# Side-chain preferences of a minibinder against plastocyanin

A histidine set among prolines and other nonpolar residues is the most distinctive feature of the site examined here, a patch made mostly of loops on plastocyanin from Anabaena variabilis.

Target sequence: ETYTVKLGSDKGLLVFEPAKLTIKPGDTVEFLNNKVPPHNVVFDAALNPAKSADLAKSLSHKQLLMSPGQSTSTTFPADAPAGEYTFYCEPHRGAGMVGKITVAG

Starting minibinder, 90 residues: QNPFENLLMIFVKRAAKVDSMEKILNLFLKFKKDMLKLLEKELKKSKNKKEVKEQARNVFESMRETAKYLIRKVAEKKGISSENYEKYFQ

The predicted pose of the binder on its target:
Amino acid sequence: ETYTVKLGSDKGLLVFEPAKLTIKPGDTVEFLNNKVPPHNVVFDAALNPAKSADLAKSLSHKQLLMSPGQSTSTTFPADAPAGEYTFYCEPHRGAGMVGKITVAG
Amino acid sequence: QNPFENLLMIFVKRAAKVDSMEKILNLFLKFKKDMLKLLEKELKKSKNKKEVKEQARNVFESMRETAKYLIRKVAEKKGISSENYEKYFQ
Repeated sequence: ETYTVKLGSDKGLLVFEPAKLTIKPGDTVEFLNNKVPPHNVVFDAALNPAKSADLAKSLSHKQLLMSPGQSTSTTFPADAPAGEYTFYCEPHRGAGMVGKITVAG
Repeated sequence: QNPFENLLMIFVKRAAKVDSMEKILNLFLKFKKDMLKLLEKELKKSKNKKEVKEQARNVFESMRETAKYLIRKVAEKKGISSENYEKYFQ
């Protein structure tokens, strides 16, 4: 299944919309550049179920998305560890632009 | 698209290409002035002044945080402190 997470809310707030979602291994999350760019999506190297920097790097998209309507996608591998994955926008982490994806067991 | 986001996009595009903390700060200050002029213009013609103010505030917050981020990235790349430039964003 494919889920959409907006980068910047429809009101233009520096948030992921939604900020939390639950998916299954093998699911895809599309990160849609929406409002108040720029944004990227970086998964925290320690805040994942495996505490694996390599896993976090493989899920991340460090390149800044500048234009509304641009998107990037992360497909969670079929063997993704179950649990909570924290991600953030690097330019706007200080403003609280942080999200959580829970991979169901 | 709200007109404040157009200014934001131009700022980000220009600032991301610059490898100087001083030049990024100067771009931010220039675009802050441009944003304030646009806000004044939009408030004069708007029937919903609260919405216009809210749009400007949200865009300005993104611009400010982006400028701080870009300045820190330049400092990290060059191995120097960004403290003297970050104080202008308080």

All structures and outcomes were computed rather than measured, so every statement about binding is a prediction. The binder faced this histidine, His92, and its surroundings with helices 1 and 3. Each step made several swaps in the binder and was compared with the parent sequence, the best design up to that point.

## 1. S62I and E65H

In helix 3, binder Ser62 lay against target Leu14 and Val36, hydrogen bonding to His92 and the backbone of Val36 and Pro37. Binder Glu65 only grazed target Pro91, His92 and Ala95. The variant scored far below the parent sequence and was dropped. His65 reached target His92, Gly94 and Ala95, but Ile62 kept only the serine's packing. Losing the hydroxyl probably left polar target groups without a partner, although the swaps were not tested separately.

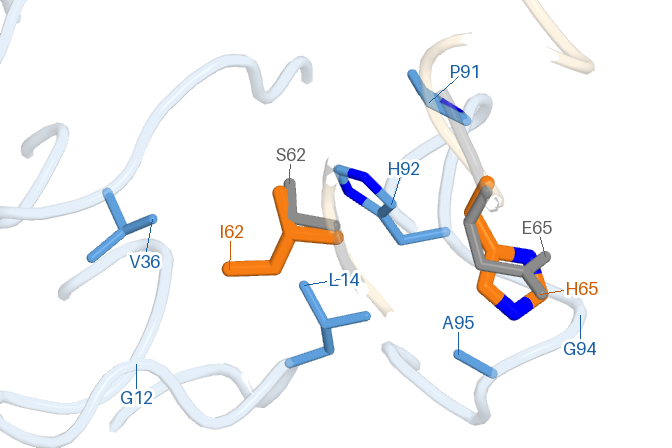
S62I and E65H, with old side chains in gray, new ones in orange and target residues, including Leu14, Val36 and His92, in blue. Each close-up shows one of several predicted models, with close polar atoms joined by dashes; the text counts only contacts that most of the models share.

## 2. V12A and N58F

Binder Val12, in helix 1, touched target Pro38 and Met66, while Asn58, in helix 3, met target Gly12 and hydrogen bonded to the Lys11 backbone. The calculation favored the pair, and this variant became the parent sequence. Phe58 spread across target Lys11, Gly12 and Leu13. Ala12 retained target Pro38, and binder Lys13 took up the contact with Met66. Broader coverage of the loop may have repaid the lost hydrogen bond, but neither swap could be credited alone.

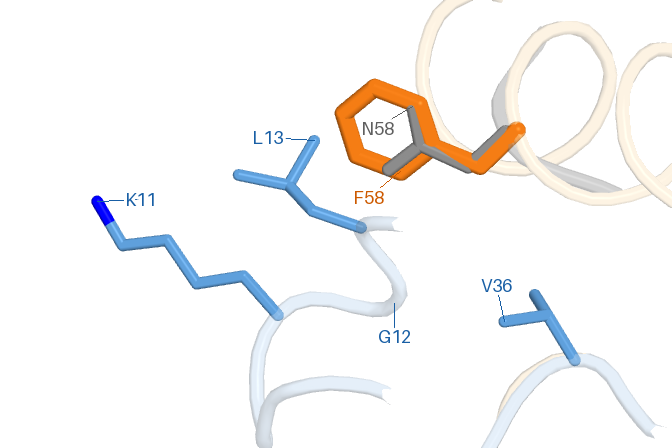
N58F beside target Lys11, Gly12 and Leu13.

## 3. L8P, V18I and V59A

Binder Leu8, in helix 1, rested on target Val36 and Pro37. Val18, in a binder loop, had no lasting contact, and Val59, in helix 3, brushed target Val36. The variant scored level with the parent sequence, which was retained. Pro8 touched the same residues as the leucine, while binder Glu5 exchanged its hydrogen bond to the target backbone for a salt bridge with Lys35. Proline usually strains a helix, but preserved packing may have made it tolerable here.

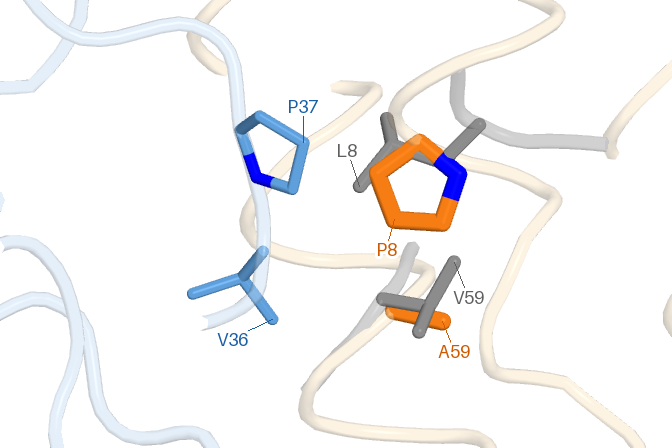
L8P and V59A near target Val36 and Pro37.

## 4. A12M, T66D and Y69W

Binder Ala12 and Thr66 both touched target Pro38, and the threonine hydrogen bonded to His92. Further along helix 3, Tyr69 lay on target Glu90 and Pro91 and hydrogen bonded to the glutamate. The combination was predicted to destabilize the complex greatly and was discarded. Met12 added target Met66, Trp69 added target Leu64 while losing the hydrogen bond, and Asp66 kept the threonine's partners. These contacts did not explain so large a loss; one possibility was the cost of burying a carboxylate against Pro38.

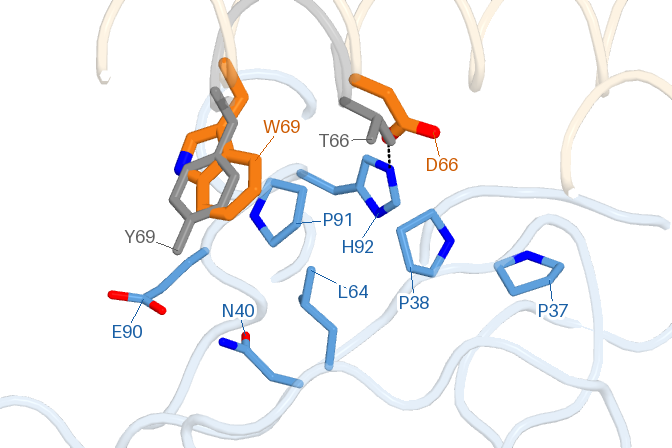
Y69W and T66D with target Pro38, Leu64, Glu90, Pro91 and His92.

## 5. K13T and S62Y

Binder Lys13 leaned on target Met66, and binder Ser62 held its hydrogen bonds to Val36, Pro37 and His92. This variant was strongly disfavored by the calculation and was set aside. It could not be placed reliably on the target, so no new contacts could be assigned. Tyrosine was plausibly too bulky for the serine's niche, as isoleucine may have been, though K13T could have contributed.

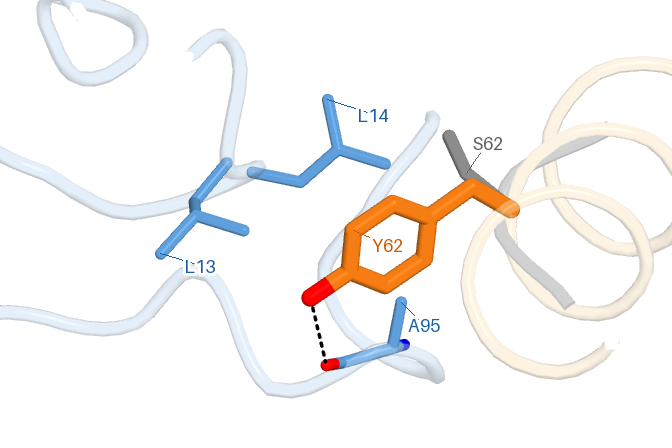
S62Y near target Leu13, Leu14 and Ala95, with the old binder laid onto the new pose.

## 6. E5L and T66A

In helix 1, binder Glu5 contacted target Lys35 and Val36 and hydrogen bonded to the latter's backbone. Binder Thr66 bridged target Pro38 and His92. The variant underperformed severely in silico and was not kept. Leu5 retained only target Val36 and Ala66 only target Pro38, while binder positions 8, 12 and 13 also lost packing. A new salt bridge from binder Glu54 to target Lys11 apparently could not offset the missing hydrogen bonds and looser helix 1.

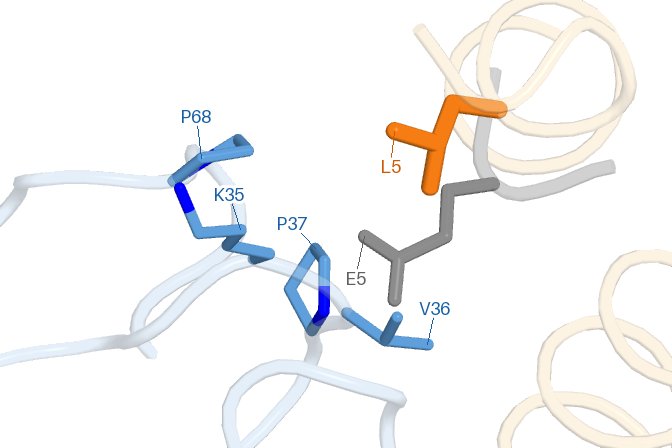
E5L beside target Lys35, Val36 and Pro37.

## 7. V59A and Y69W

Binder Val59 scarcely reached target Val36, whereas binder Tyr69 covered Glu90 and Pro91 and hydrogen bonded to Glu90. The variant scored slightly above the parent sequence and replaced it. Ala59 remained peripheral, and Trp69 gave up the hydrogen bond but extended to target Leu64. The larger ring was a plausible, though unisolated, source of the gain. Its acceptance also pointed to A12M or T66D as the problem in step 4.

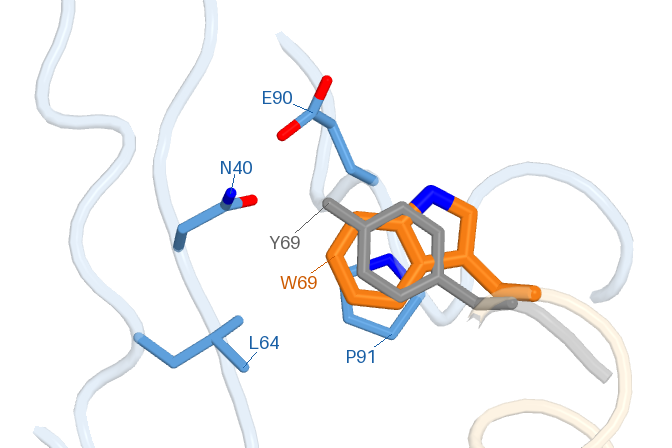
Y69W with target Leu64, Glu90 and Pro91.

## 8. F58N and W69N

Binder Phe58 covered target Lys11 through Leu13, and binder Trp69 spanned Leu64, Glu90 and Pro91. Replacing both was expected to reduce affinity sharply, so the parent sequence stood. The binder settled in a different pose, with Asn58 at target Pro37 and the Met66 backbone, and Asn69 at target Ala95. Removing both rings probably deprived helix 3 of packing that held it in register.

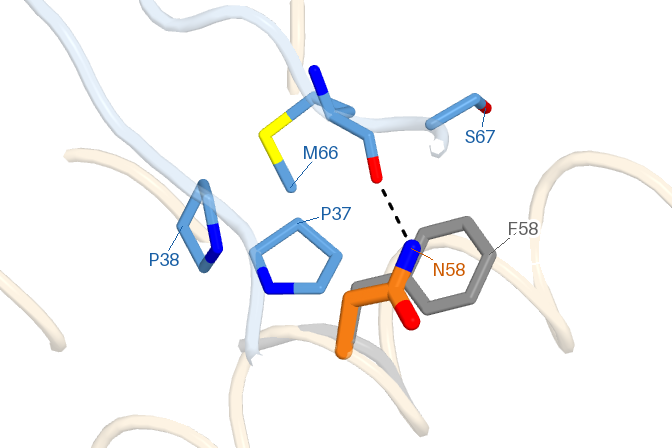
F58N near target Pro37 and Met66, with the old binder superimposed on the new pose.

## 9. A16L, T66L and E86N

Binder Ala16, in helix 1, skimmed target Leu64 and Met66, binder Thr66 engaged Pro38 and His92, and Glu86, in helix 4, had no stable target contact. The calculation showed no clear preference, and the swaps were not adopted. Leu16 met target Leu64, while Leu66 lost the hydrogen bond but lay against both target Pro38 and Pro91. Added nonpolar contact seemed able to stand in for that bond.

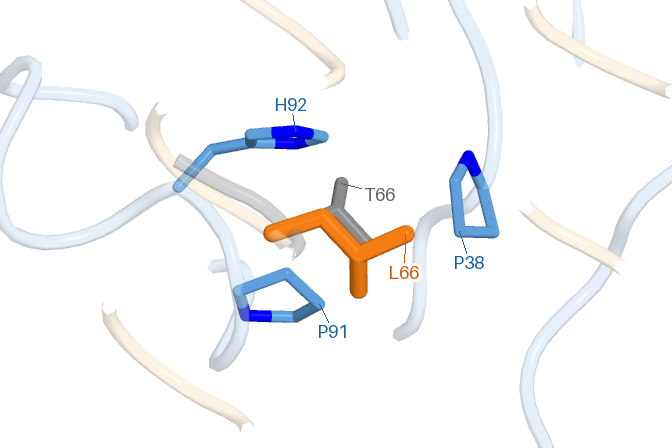
T66L among target Pro38, Pro91 and His92.

## 10. M9L and T66V

Binder Met9, in helix 1, lay along target Met66 and Ser67, and binder Thr66 still linked Pro38 and His92. The pair scored far below the parent sequence and was rejected. Leu9 shifted to target Pro68, and binder Glu5 lost its hold on Lys35 and Val36. Val66 touched only target Pro38. Like alanine, it surrendered the His92 bond without reaching Pro91, which may have compounded the disturbance in helix 1.

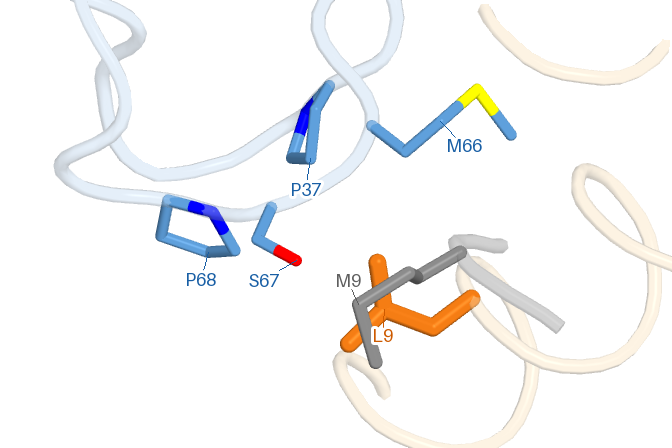
M9L beside target Met66, Ser67 and Pro68.

## 11. A12V, F58N and E61L

Binder Ala12 touched target Pro38, binder Phe58 covered Lys11 through Leu13, and Glu61, in helix 3, rested on target Leu14. Predicted affinity was essentially unchanged, and the parent sequence stayed. Val12 regained target Met66, Asn58 hydrogen bonded to the backbone of target Lys11 and Gly12, and Leu61 hardly reached Leu14. Reversing step 2 thus cost little in this setting, suggesting that the loop accepted either hydrogen bonding or aromatic packing.

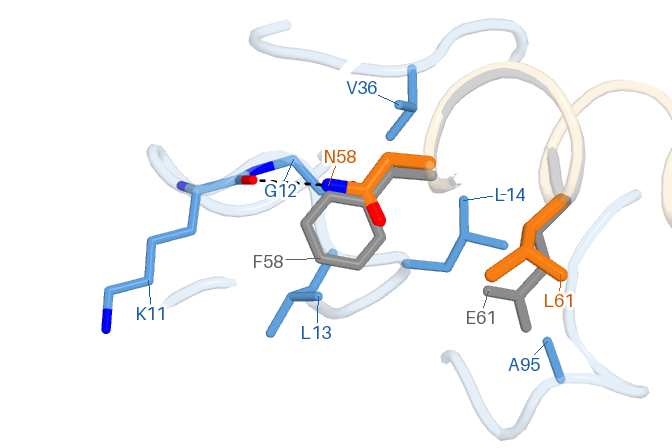
F58N and E61L along target Lys11, Gly12, Leu13 and Leu14.

## 12. A16L and V18I

Binder Ala16 sat at the fringe of target Leu64 and Met66, and binder Val18 lay outside the interface. The variant performed on a par with the parent sequence in silico and was not carried forward. Leu16 again reached target Leu64, while Ile18 found no partner. This extra contact appeared to be worth little.

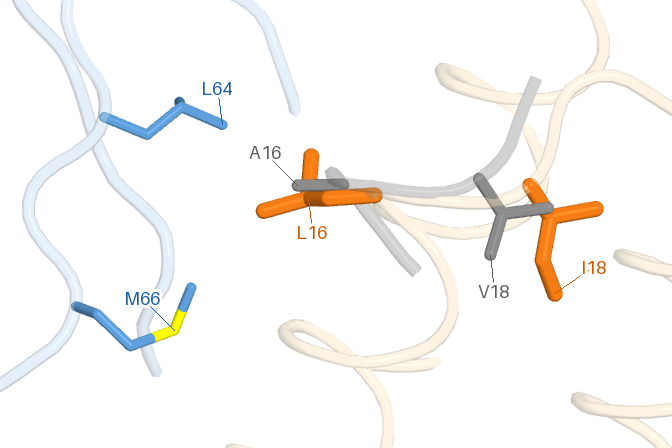
A16L and V18I with target Leu64 and Met66.

## 13. A16L, T66L and I80E

Binder Ala16 lightly touched target Leu64 and Met66, binder Thr66 contacted Pro38 and His92, and Ile80, in a binder loop, had no persistent target partner. The set was predicted to stabilize the complex slightly, and all three swaps entered the parent sequence. As in step 9, Leu16 met target Leu64, and Leu66 met target Pro38 and Pro91. Glu80 stayed clear of the target. The two variants differed only outside the interface, so direct contacts did not readily explain the small advantage.

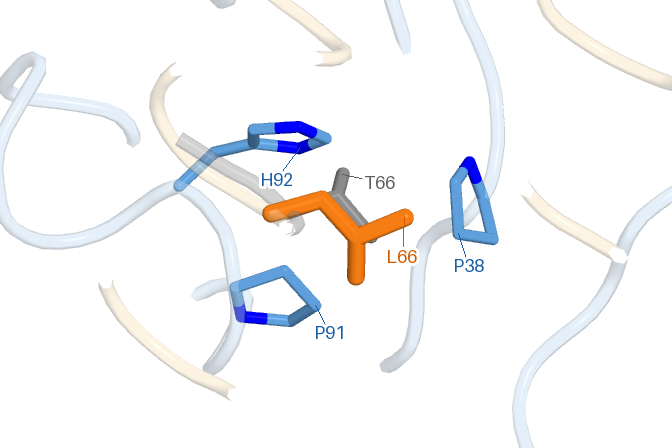
T66L with target Pro38, Pro91 and His92.

## 14. D34E, F58N and E61I

Binder Asp34, in helix 2, had no regular target contact, binder Phe58 lay over Lys11 through Leu13, and binder Glu61 now only brushed Leu14. The variant scored about even with the parent sequence, which remained in place. Asn58 touched target Gly12 and hydrogen bonded to the Lys11 backbone, while Glu34 and Ile61 gained no contacts. Asparagine again seemed an adequate substitute, implying that the loss in step 8 involved W69N.

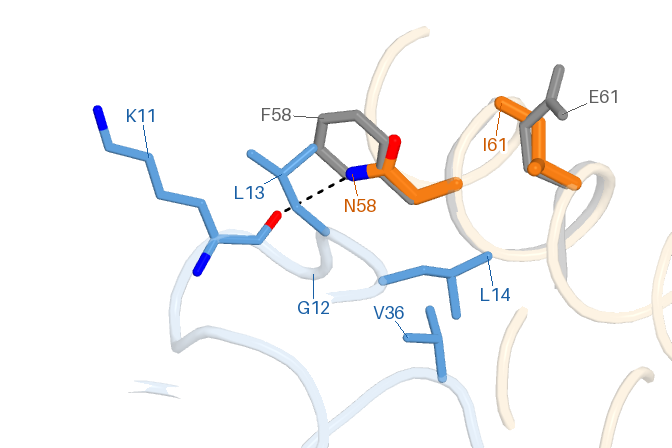
F58N and E61I near target Lys11, Gly12 and Leu14.

## 15. M9F, L16A and W69Y

Binder Met9 now contacted target Pro37, Met66 and Pro68, binder Leu16 touched Leu64, and binder Trp69 covered Glu90 and Pro91. The calculation disfavored these swaps, and they were dropped. Phe9 kept only target Met66, Ala16 lost contact, and Tyr69 restored the hydrogen bond to target Glu90. A rigid ring may have followed the surface less well than flexible methionine, though the two reversions could have shared the cost.

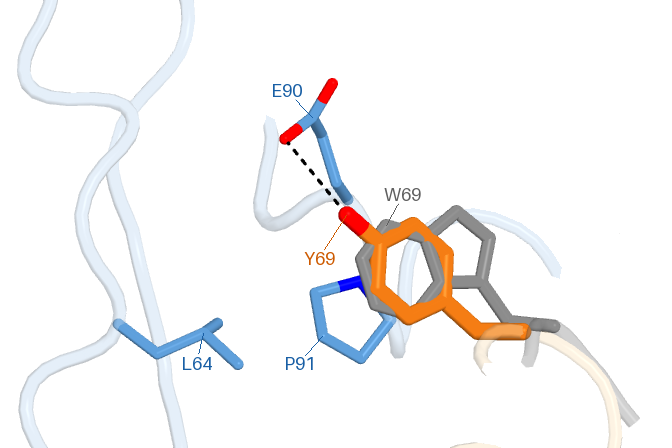
W69Y beside target Leu64, Glu90 and Pro91.

## The resulting design and the preferences of the site

The best design came from step 13 and carried V12A, A16L, N58F, V59A, T66L, Y69W and I80E. It scored far above the start, with a confidently predicted interface.

Final sequence: QNPFENLLMIFAKRALKVDSMEKILNLFLKFKKDMLKLLEKELKKSKNKKEVKEQARFAFESMRELAKWLIRKVAEKKGESSENYEKYFQ

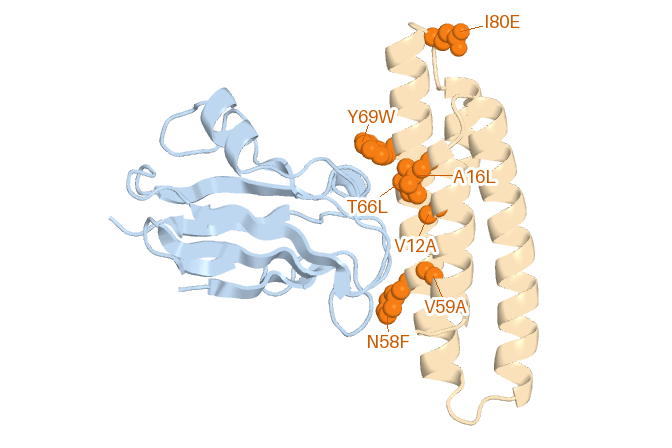
The final complex, with the target in pale blue, the binder in pale orange and side chains that differ from the start as orange spheres.

The predictions favored a small polar center flanked by nonpolar packing, although every swap was judged alongside others. At binder position 62, that meant serine, hydrogen bonded to target His92 and the backbone of Val36 and Pro37. Position 66 suited either leucine spanning target Pro38 and Pro91 or threonine bonded to His92. Position 69 called for an aromatic ring over target Glu90 and Pro91, perhaps preferably tryptophan, while position 58 accepted phenylalanine or asparagine. In helix 1, the favored arrangement placed Glu5 against target Lys35 and Val36, a nonpolar residue at position 8, and flexible Met9 among target Pro37, Met66 and Pro68.

The calculations argued against variants with bulk at binder position 62, with aspartate, alanine or valine at 66, with Glu5 or Met9 replaced, or with the rings at 58 and 69 removed together.